# Antibody Fv variants against a Chloroflexota zinc-binding protein

The target was a zinc-binding protein from Chloroflexota.

Target sequence: MPGGDEISSRGGGEEAVSRKEDNKVLVIPCSGIGKAFGSVAREAMYMIVEELRPEETETVCLSLLTLGDEEAKDRVRSHPVITIDGCAQACAEENVKGVGGRSVANFRVVDTYREHRELKVKSVLHPGEAGRKLAHILARKVASQVDAVKAKEEMIDG

Starting Fv and first template, numbered sequentially along each chain: VH: QVQLQQWGAGLLKPSETLSLTCAVYGGSISSSEWSWIRQPPGKGLEWIGEINRSRRTNYNPSLKSRVTMSVDTSKNQFSLKVSSVTAADTAVYFCAREGYGSFSLDVWGKGTTVTVSS VL: QSVLTQPPSASGTPGQRVSISCSGSSSLLGNTHVWWYQQLPGTAPKLLIFNNDVRPSGVPDRFSGSKSGTSASLAISGLRSEDEADYYCAAFDFSGLQTVFGTGTKVTVL

This is the structural model for those sequences.
Amino acid sequence: MPGGDEISSRGGGEEAVSRKEDNKVLVIPCSGIGKAFGSVAREAMYMIVEELRPEETETVCLSLLTLGDEEAKDRVRSHPVITIDGCAQACAEENVKGVGGRSVANFRVVDTYREHRELKVKSVLHPGEAGRKLAHILARKVASQVDAVKAKEEMIDG
Amino acid sequence: QVQLQQWGAGLLKPSETLSLTCAVYGGSISSSEWSWIRQPPGKGLEWIGEINRSRRTNYNPSLKSRVTMSVDTSKNQFSLKVSSVTAADTAVYFCAREGYGSFSLDVWGKGTTVTVSS
Amino acid sequence: QSVLTQPPSASGTPGQRVSISCSGSSSLLGNTHVWWYQQLPGTAPKLLIFNNDVRPSGVPDRFSGSKSGTSASLAISGLRSEDEADYYCAAFDFSGLQTVFGTGTKVTVL
Repeated sequence: MPGGDEISSRGGGEEAVSRKEDNKVLVIPCSGIGKAFGSVAREAMYMIVEELRPEETETVCLSLLTLGDEEAKDRVRSHPVITIDGCAQACAEENVKGVGGRSVANFRVVDTYREHRELKVKSVLHPGEAGRKLAHILARKVASQVDAVKAKEEMIDG
Repeated sequence: QVQLQQWGAGLLKPSETLSLTCAVYGGSISSSEWSWIRQPPGKGLEWIGEINRSRRTNYNPSLKSRVTMSVDTSKNQFSLKVSSVTAADTAVYFCAREGYGSFSLDVWGKGTTVTVSS
Repeated sequence: QSVLTQPPSASGTPGQRVSISCSGSSSLLGNTHVWWYQQLPGTAPKLLIFNNDVRPSGVPDRFSGSKSGTSASLAISGLRSEDEADYYCAAFDFSGLQTVFGTGTKVTVL
């Protein structure tokens, strides 16, 4: 990381360059280990970060937050976070909130599943074809939420 | 630690322009997002609008045609104007900071009572 | 158009538990968070709960929040006379890019 921090309180009139890289929305799934809906949550995150909104999103490993990693904590505190949970305990949401992270929305896989019960997700290690379809539906909903969060941050409607 | 002090004319005639100012102490106006909220006597809270971190404004659609918000960075202040007031604009007006944790308004001014005469 | 609906009033005697509901559409509350404000007579609102269930520093733990689907709730346990106030839920409506306050609940301590 370069040693020059261009953001300074002393330079209040100076325009911020490259704020798009600092204005990312974080998409953080639950760990997903041992749960089929956790695999769907993780797959949806990858679809968002790598395909649907690669320039506007990134992720932070949830285990770094639980281990108290300072850089991960600083990221979730300085950027809007959307969490995706595959279990009733809402592990992603609770861990982001627990470190003072800026959680702005939470998506639960079961809510999307209720709308698409024809997709029977069975595997705890792999989402399967049904799980990938469910993950894609969920990813599109979350990507739309990313767009809305970016719109609020930029107030583009005007 | 951030504190808000607000002021402006409290008695207006119909068709005049309401103008309120909110000064920010203990923080920089550039580091946060800011809102105006009003509350007619005996009624609930109504959000008027906000200025985001990119300095763009966003207004309640029911008021948008009459509302202008602005920022004066050199004075660390932000302002509200509501044009063409009527008795329906009589309310207590609050400025507020959008705080940490998902758009909540965590610091509020004490309010300015604005009365529009009949 | 988005509305957060609360009961207009709630009451209890000192020591009791009072709960206040807040409901809205799935587009308003389905995936977003709810805040709660307490407004004592003649004062500005005070943030009481944010992100559904988180208390800011200085808020007593007898105040708690929860959210399930399109419904949220504020609970006041161990009700005290100083809790007599108006309470508002709030959320951000991403479809309209605006903050929406609930209709308000007046809590009376009997």

All structures and binding outcomes described here were predicted, and none was checked by experiment.

## 1. Heavy N58V

Computed binding went down sharply with heavy N58V. In the template, this CDR-H2 asparagine lay against target M155, whereas the variant could not be placed reliably on the target. Valine might seem a natural partner for methionine, but its branched shape or its lack of a polar amide may have suited the site poorly.

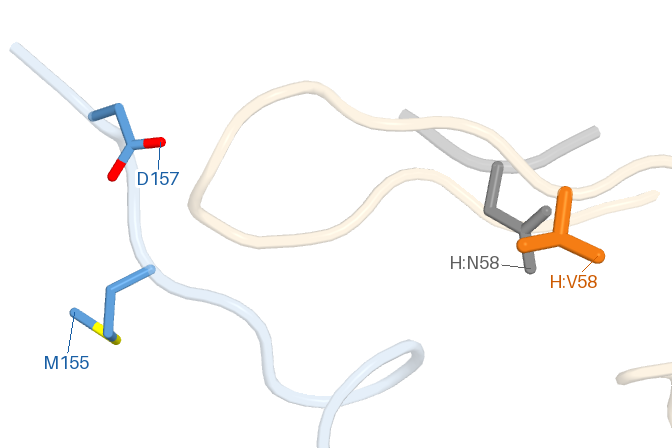
Heavy N58V beside target M155 and D157, with the old side chain in gray, the new one in orange and target residues in blue. Only one of the repeated predictions is pictured each time, with dashes for its possible hydrogen bonds; the text goes by what most predictions agree on, which may be fewer bonds.

## 2. Heavy E50Q + R53Q + N58F + Y100S

With heavy E50Q + R53Q + N58F + Y100S, computed binding fell steeply, and no dependable model of the complex emerged. In CDR-H2, E50 had formed a salt bridge with target K152 and, like N58, had touched target M155. Y100 of CDR-H3 had rested on target G100.

Neutralizing heavy R53 should have eased repulsion from target R102, but the lost salt bridge and altered packing plausibly outweighed any relief. The individual effects could not be separated.

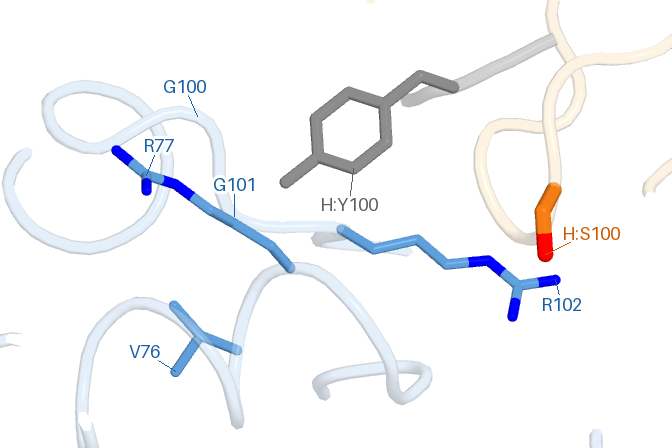
Heavy Y100S laid onto the template's pose, with target V76, R77, G100, G101 and R102.

## 3. Heavy N52R

Heavy N52R lowered computed binding. The CDR-H2 asparagine had hydrogen-bonded to the backbone of target E153 and leaned on M155. Arginine instead bonded to the backbone of target K152 and formed a salt bridge with E153, but it also brought its positive charge close to K152. That repulsion, together with the lost methionine contact, may have cost more than the new ion pair returned.

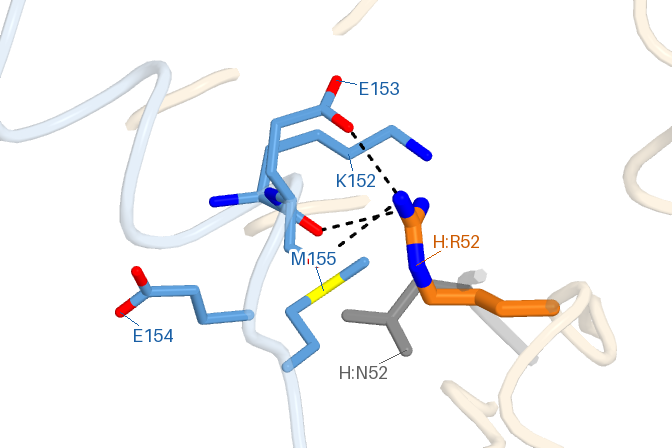
Heavy N52R with target K152, E153, E154 and M155.

## 4. Heavy R56F + Y100L + light N31D + F92K

The combination heavy R56F + Y100L + light N31D + F92K sent computed binding far down and left the binding mode uncertain. In the template, heavy R56 and Y100 had touched target M155 and G100, respectively. Light N31 in CDR-L1 had paired backbone to backbone with target N106 and lain against F107, while light F92 in CDR-L3 had covered target K152.

Replacing that aromatic ring with lysine would set like charges side by side. This was a likely liability, although any of the other mutations could have contributed.

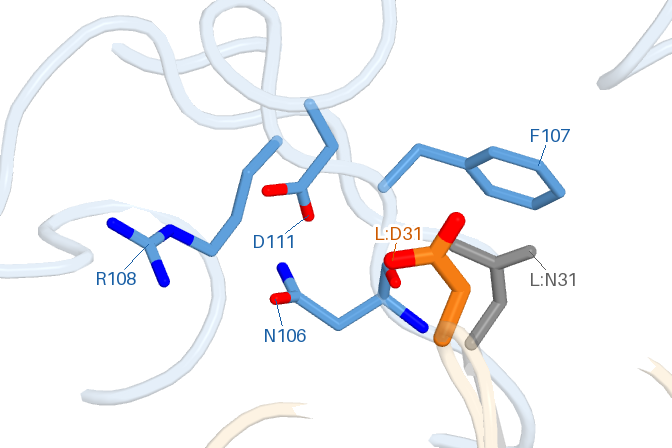
Light N31D superimposed on the template's pose, with target N106, F107, R108 and D111.

## 5. Light L97V

A large drop in computed binding followed light L97V. The CDR-L3 leucine had made nonpolar contact with target A151 and K152, and the variant had no well-defined placement. Valine is also hydrophobic but is shorter and branches nearer the backbone, which suggested that reach and shape mattered here.

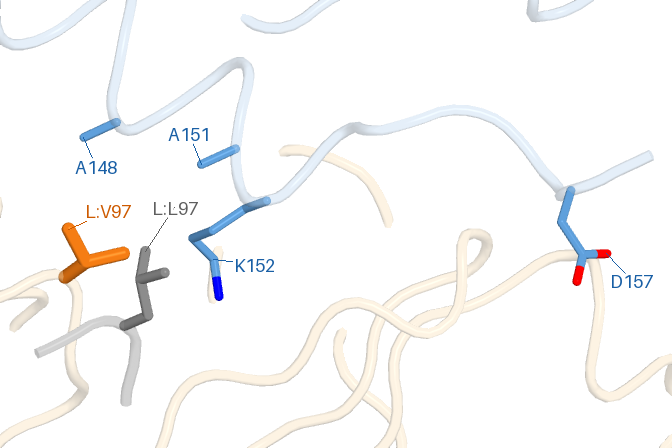
Light L97V near target A148, A151, K152 and D157.

## 6. Heavy E50W + N52K + R53E + light F92D

Computed binding went far down for heavy E50W + N52K + R53E + light F92D, and the modelled complex was too uncertain to interpret. Heavy E50 had supplied a counter-charge to target K152, light F92 had packed against the same lysine, and heavy N52 had bonded to the backbone of target E153.

Reversing the charge of heavy R53 could in principle have attracted target R102. Disrupting the surroundings of target K152 probably mattered more, though no single mutation could be blamed.

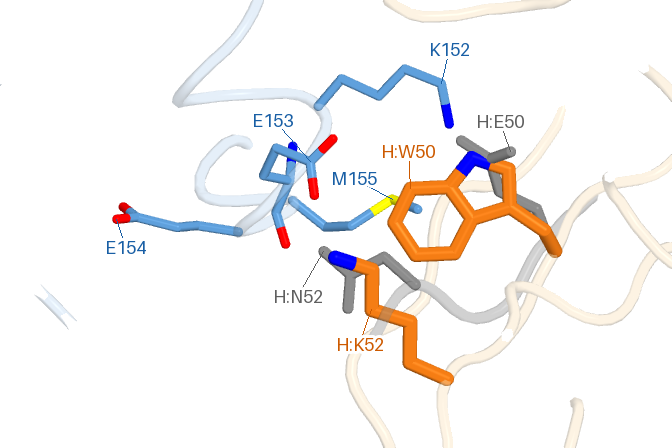
Heavy N52K and E50W laid onto the template's pose, with target K152, E153, E154 and M155.

## 7. Heavy N58Y

Heavy N58Y brought computed binding down by a wide margin. An aromatic ring replaced the small amide beside target M155, and no trustworthy pose remained. Since both valine and tyrosine fared badly, the position seemed to depend on the particular size and polarity of asparagine more than on added hydrophobic surface.

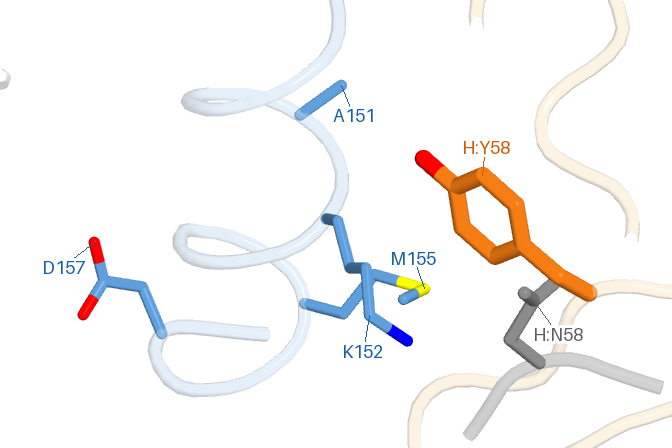
Heavy N58Y with target A151, K152, M155 and D157.

## 8. Light H33L

With light H33L, computed binding dropped heavily. This CDR-L1 histidine had hydrogen-bonded to target E93 and S103 while resting against V104 and A105. Leucine could offer nonpolar contact but no side-chain hydrogen bonds, a plausible reason why the variant found no reliable position on the target.

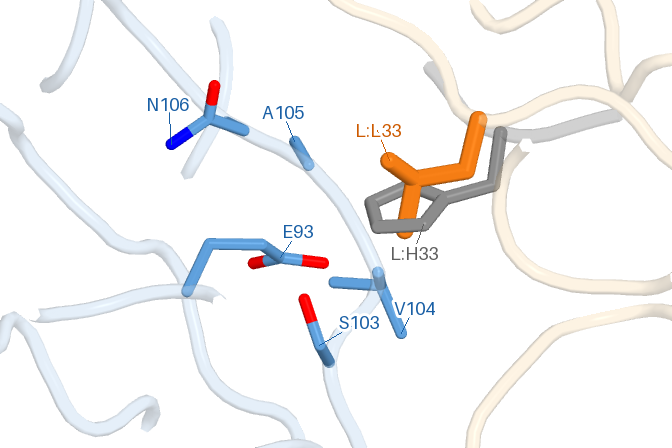
Light H33L among target E93, S103, V104, A105 and N106.

## 9. Light N51E

Light N51E caused a steep fall in computed binding, with no clear bound arrangement. In CDR-L2, the asparagine had hydrogen-bonded through its own backbone to target K97 and had also bonded to the backbone of target S103. Despite the nearby lysine, a longer, charged glutamate may have been unable to keep this close geometry.

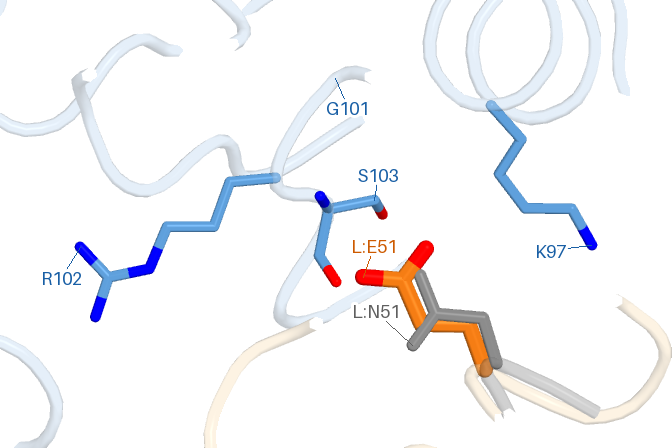
Light N51E overlaid on the template's pose, with target K97, G101, R102 and S103.

## 10. Light V54Q

Computed binding went up with light V54Q, and this variant became the template. Both valine and glutamine at this CDR-L2 position lay against target K97, while elsewhere heavy N52 lost its contact with target M155. The contacts did not explain the gain, although a flexible polar side chain may be a better neighbor for a lysine.

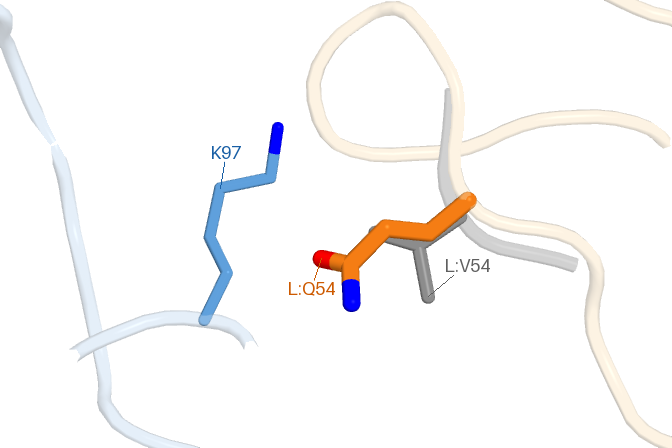
Light V54Q beside target K97.

## 11. Heavy R56K

Heavy R56K left computed binding essentially unchanged, so the template kept its arginine. That CDR-H2 residue lay against target E154 in the current template, and lysine touched both E154 and M155. Either long, positively charged side chain appeared adequate beside this acidic residue.

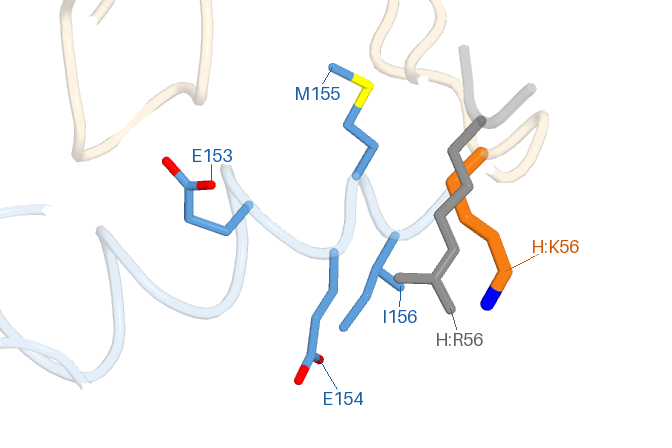
Heavy R56K with target E153, E154, M155 and I156.

## 12. Light H33F

After light H33F, computed binding went down markedly. The Fv shifted, and phenylalanine lay against target S144 and A148, away from the histidine's site at E93 and S103 to A105. The hydrogen bonds from light N31 to target N106 and from light N51 to target K97 disappeared, as did the contact of heavy R56 with target E154.

Keeping a flat ring was therefore not enough. Together with the leucine variant, this pointed to the polar ring nitrogens of histidine as the important feature.

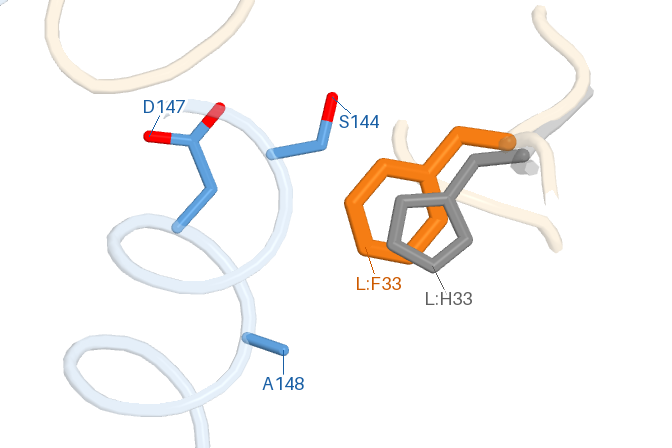
Light H33F with target S144, D147 and A148, the old binder laid onto the new pose.

## 13. Heavy F103Y

Heavy F103Y raised computed binding and joined light V54Q in the template. The CDR-H3 ring stayed against target V104 and K152, and its new hydroxyl hydrogen-bonded to target E153. Heavy E33, E50 and N52 also gained contact with target M155, while heavy R56 stopped packing against target E154 and light H33 lost a hydrogen bond to target S103. The benefit probably came from adding a polar bond without giving up the aromatic packing.

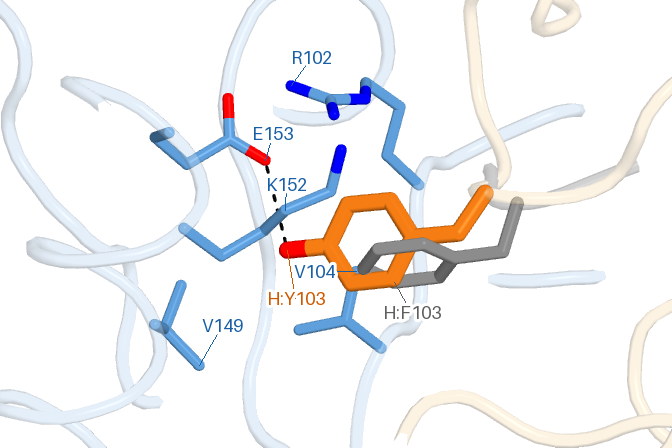
Heavy F103Y with target R102, V104, V149, K152 and E153.

## 14. Heavy R56M + G101D + light N51Y + L97W

For heavy R56M + G101D + light N51Y + L97W, computed binding fell far below that of the template, and the pose was unresolved. Heavy R56 had bonded to the backbone of target E154, and heavy G101 in CDR-H3 had only grazed target G101 and R102. Light N51 had made a backbone hydrogen bond to target K97, and light L97 had fitted against target A151 and K152.

The larger aspartate, tyrosine and tryptophan may have crowded the interface, and methionine lacked arginine's hydrogen-bond donors. Their separate contributions remained unknown.

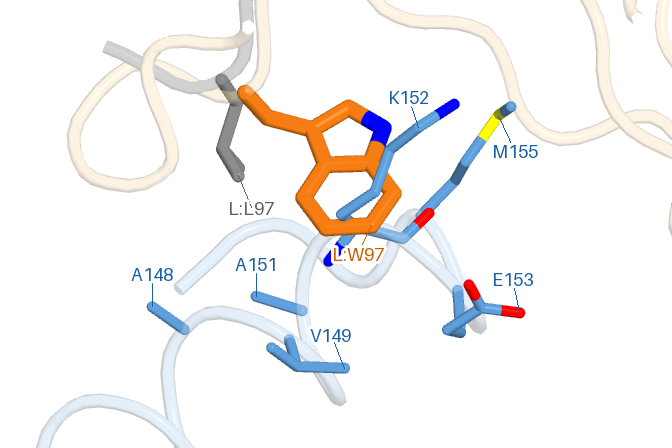
Light L97W laid onto the template's pose, with target A148, V149, A151, K152, E153 and M155.

## 15. Heavy Y103L

Computed binding declined sharply with heavy Y103L. Leucine still touched target K152 but lost both the packing against V104 and the hydrogen bond to E153. Light H33 exchanged its packing against target S103 for a hydrogen bond. An aromatic ring at heavy position 103 seemed necessary to span the target's V104 loop and K152 helix.

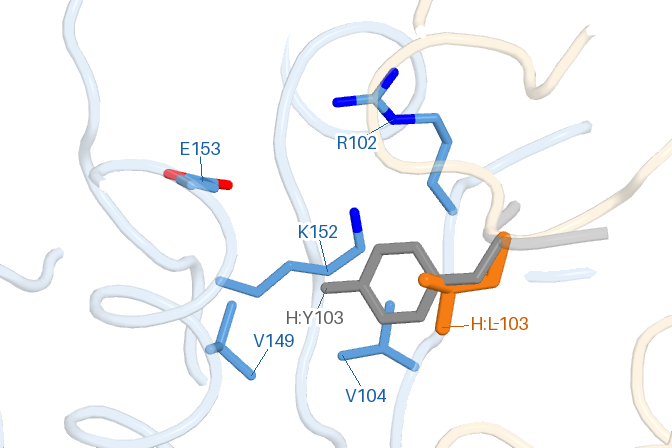
Heavy Y103L with target R102, V104, V149, K152 and E153.

## 16. Heavy R56F

On its own, heavy R56F drove computed binding far down, leaving no credible pose. Arginine had donated a hydrogen bond to the backbone of target E154, which a phenyl ring cannot do. Given the earlier tolerance of lysine, the position appeared to prefer a flexible, positively charged donor.

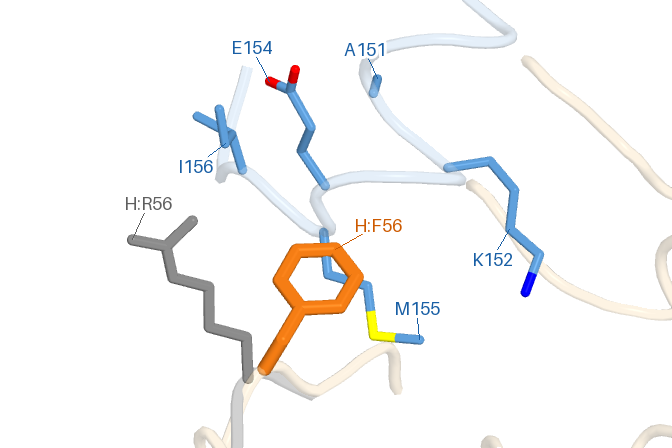
Heavy R56F superimposed on the template's pose, with target A151, K152, E154, M155 and I156.

## 17. Heavy N52Y + S54K + S104E + light G30L

Computed binding rose with heavy N52Y + S54K + S104E + light G30L, and all four mutations were kept. Heavy N52 had touched only target M155, whereas tyrosine hydrogen-bonded to K152 and lay against K152, M155 and I156. Nearby in CDR-H2, S54 had made no lasting contact, but lysine reached target D157 and bonded to its backbone. Heavy position 104 in CDR-H3 still had no steady partner, and light position 30 in CDR-L1, previously unengaged, only brushed target N106 and D111.

The pose also shifted. Heavy E33 and R53 met target I156, and heavy R56 bonded to the backbone of target G158. In exchange, heavy E33 lost its salt bridge to target K152, and heavy E33 and E50 left target M155. A broader hold on the target's C-terminal end may explain the gain, but none of these mutations was tested alone.

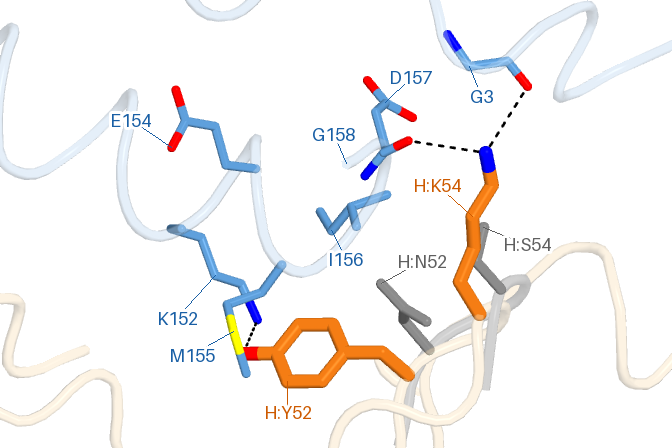
Heavy N52Y and S54K with target K152 and the segment from E154 to G158.

## The final design and the target's preferences

Variant 17 was the best overall, with computed binding far above that of the starting Fv and a confidently predicted interface. It carried heavy N52Y + S54K + F103Y + S104E and light G30L + V54Q.

Final sequence: VH: QVQLQQWGAGLLKPSETLSLTCAVYGGSISSSEWSWIRQPPGKGLEWIGEIYRKRRTNYNPSLKSRVTMSVDTSKNQFSLKVSSVTAADTAVYFCAREGYGSYELDVWGKGTTVTVSS VL: QSVLTQPPSASGTPGQRVSISCSGSSSLLLNTHVWWYQQLPGTAPKLLIFNNDQRPSGVPDRFSGSKSGTSASLAISGLRSEDEADYYCAAFDFSGLQTVFGTGTKVTVL

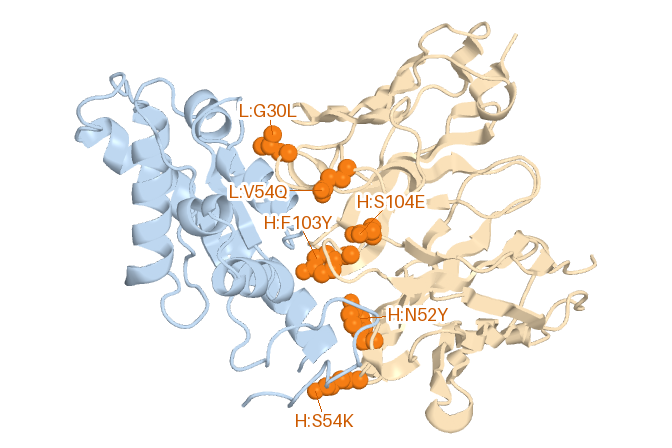
The final complex, with the target in pale blue, the binder in pale orange and side chains that differ from the start as orange spheres.

The predictions favored a binder that surrounded target K152 with acidic partners, heavy E50 and E98, and with the packing surfaces of heavy Y52 and Y103 and light F92 and L97. At heavy position 103, tyrosine did better than phenylalanine and much better than leucine, apparently by combining ring packing with a bond to target E153. Along the target's C-terminal end, they favored a long, basic side chain at heavy position 56 and asparagine at heavy position 58. Heavy Y52 and K54 were supported only as part of a combination.

Around target E93, K97 and S103 to N106, the predictions favored polar residues: histidine at light position 33, asparagine at 51 and glutamine at 54, alongside the backbone pairing of light N31 and the salt bridge of light D53. They disfavored nonpolar replacements for light H33, a shortened side chain at light 97, glutamate at light 51, arginine at heavy 52, phenylalanine at heavy 56, and valine or tyrosine at heavy 58.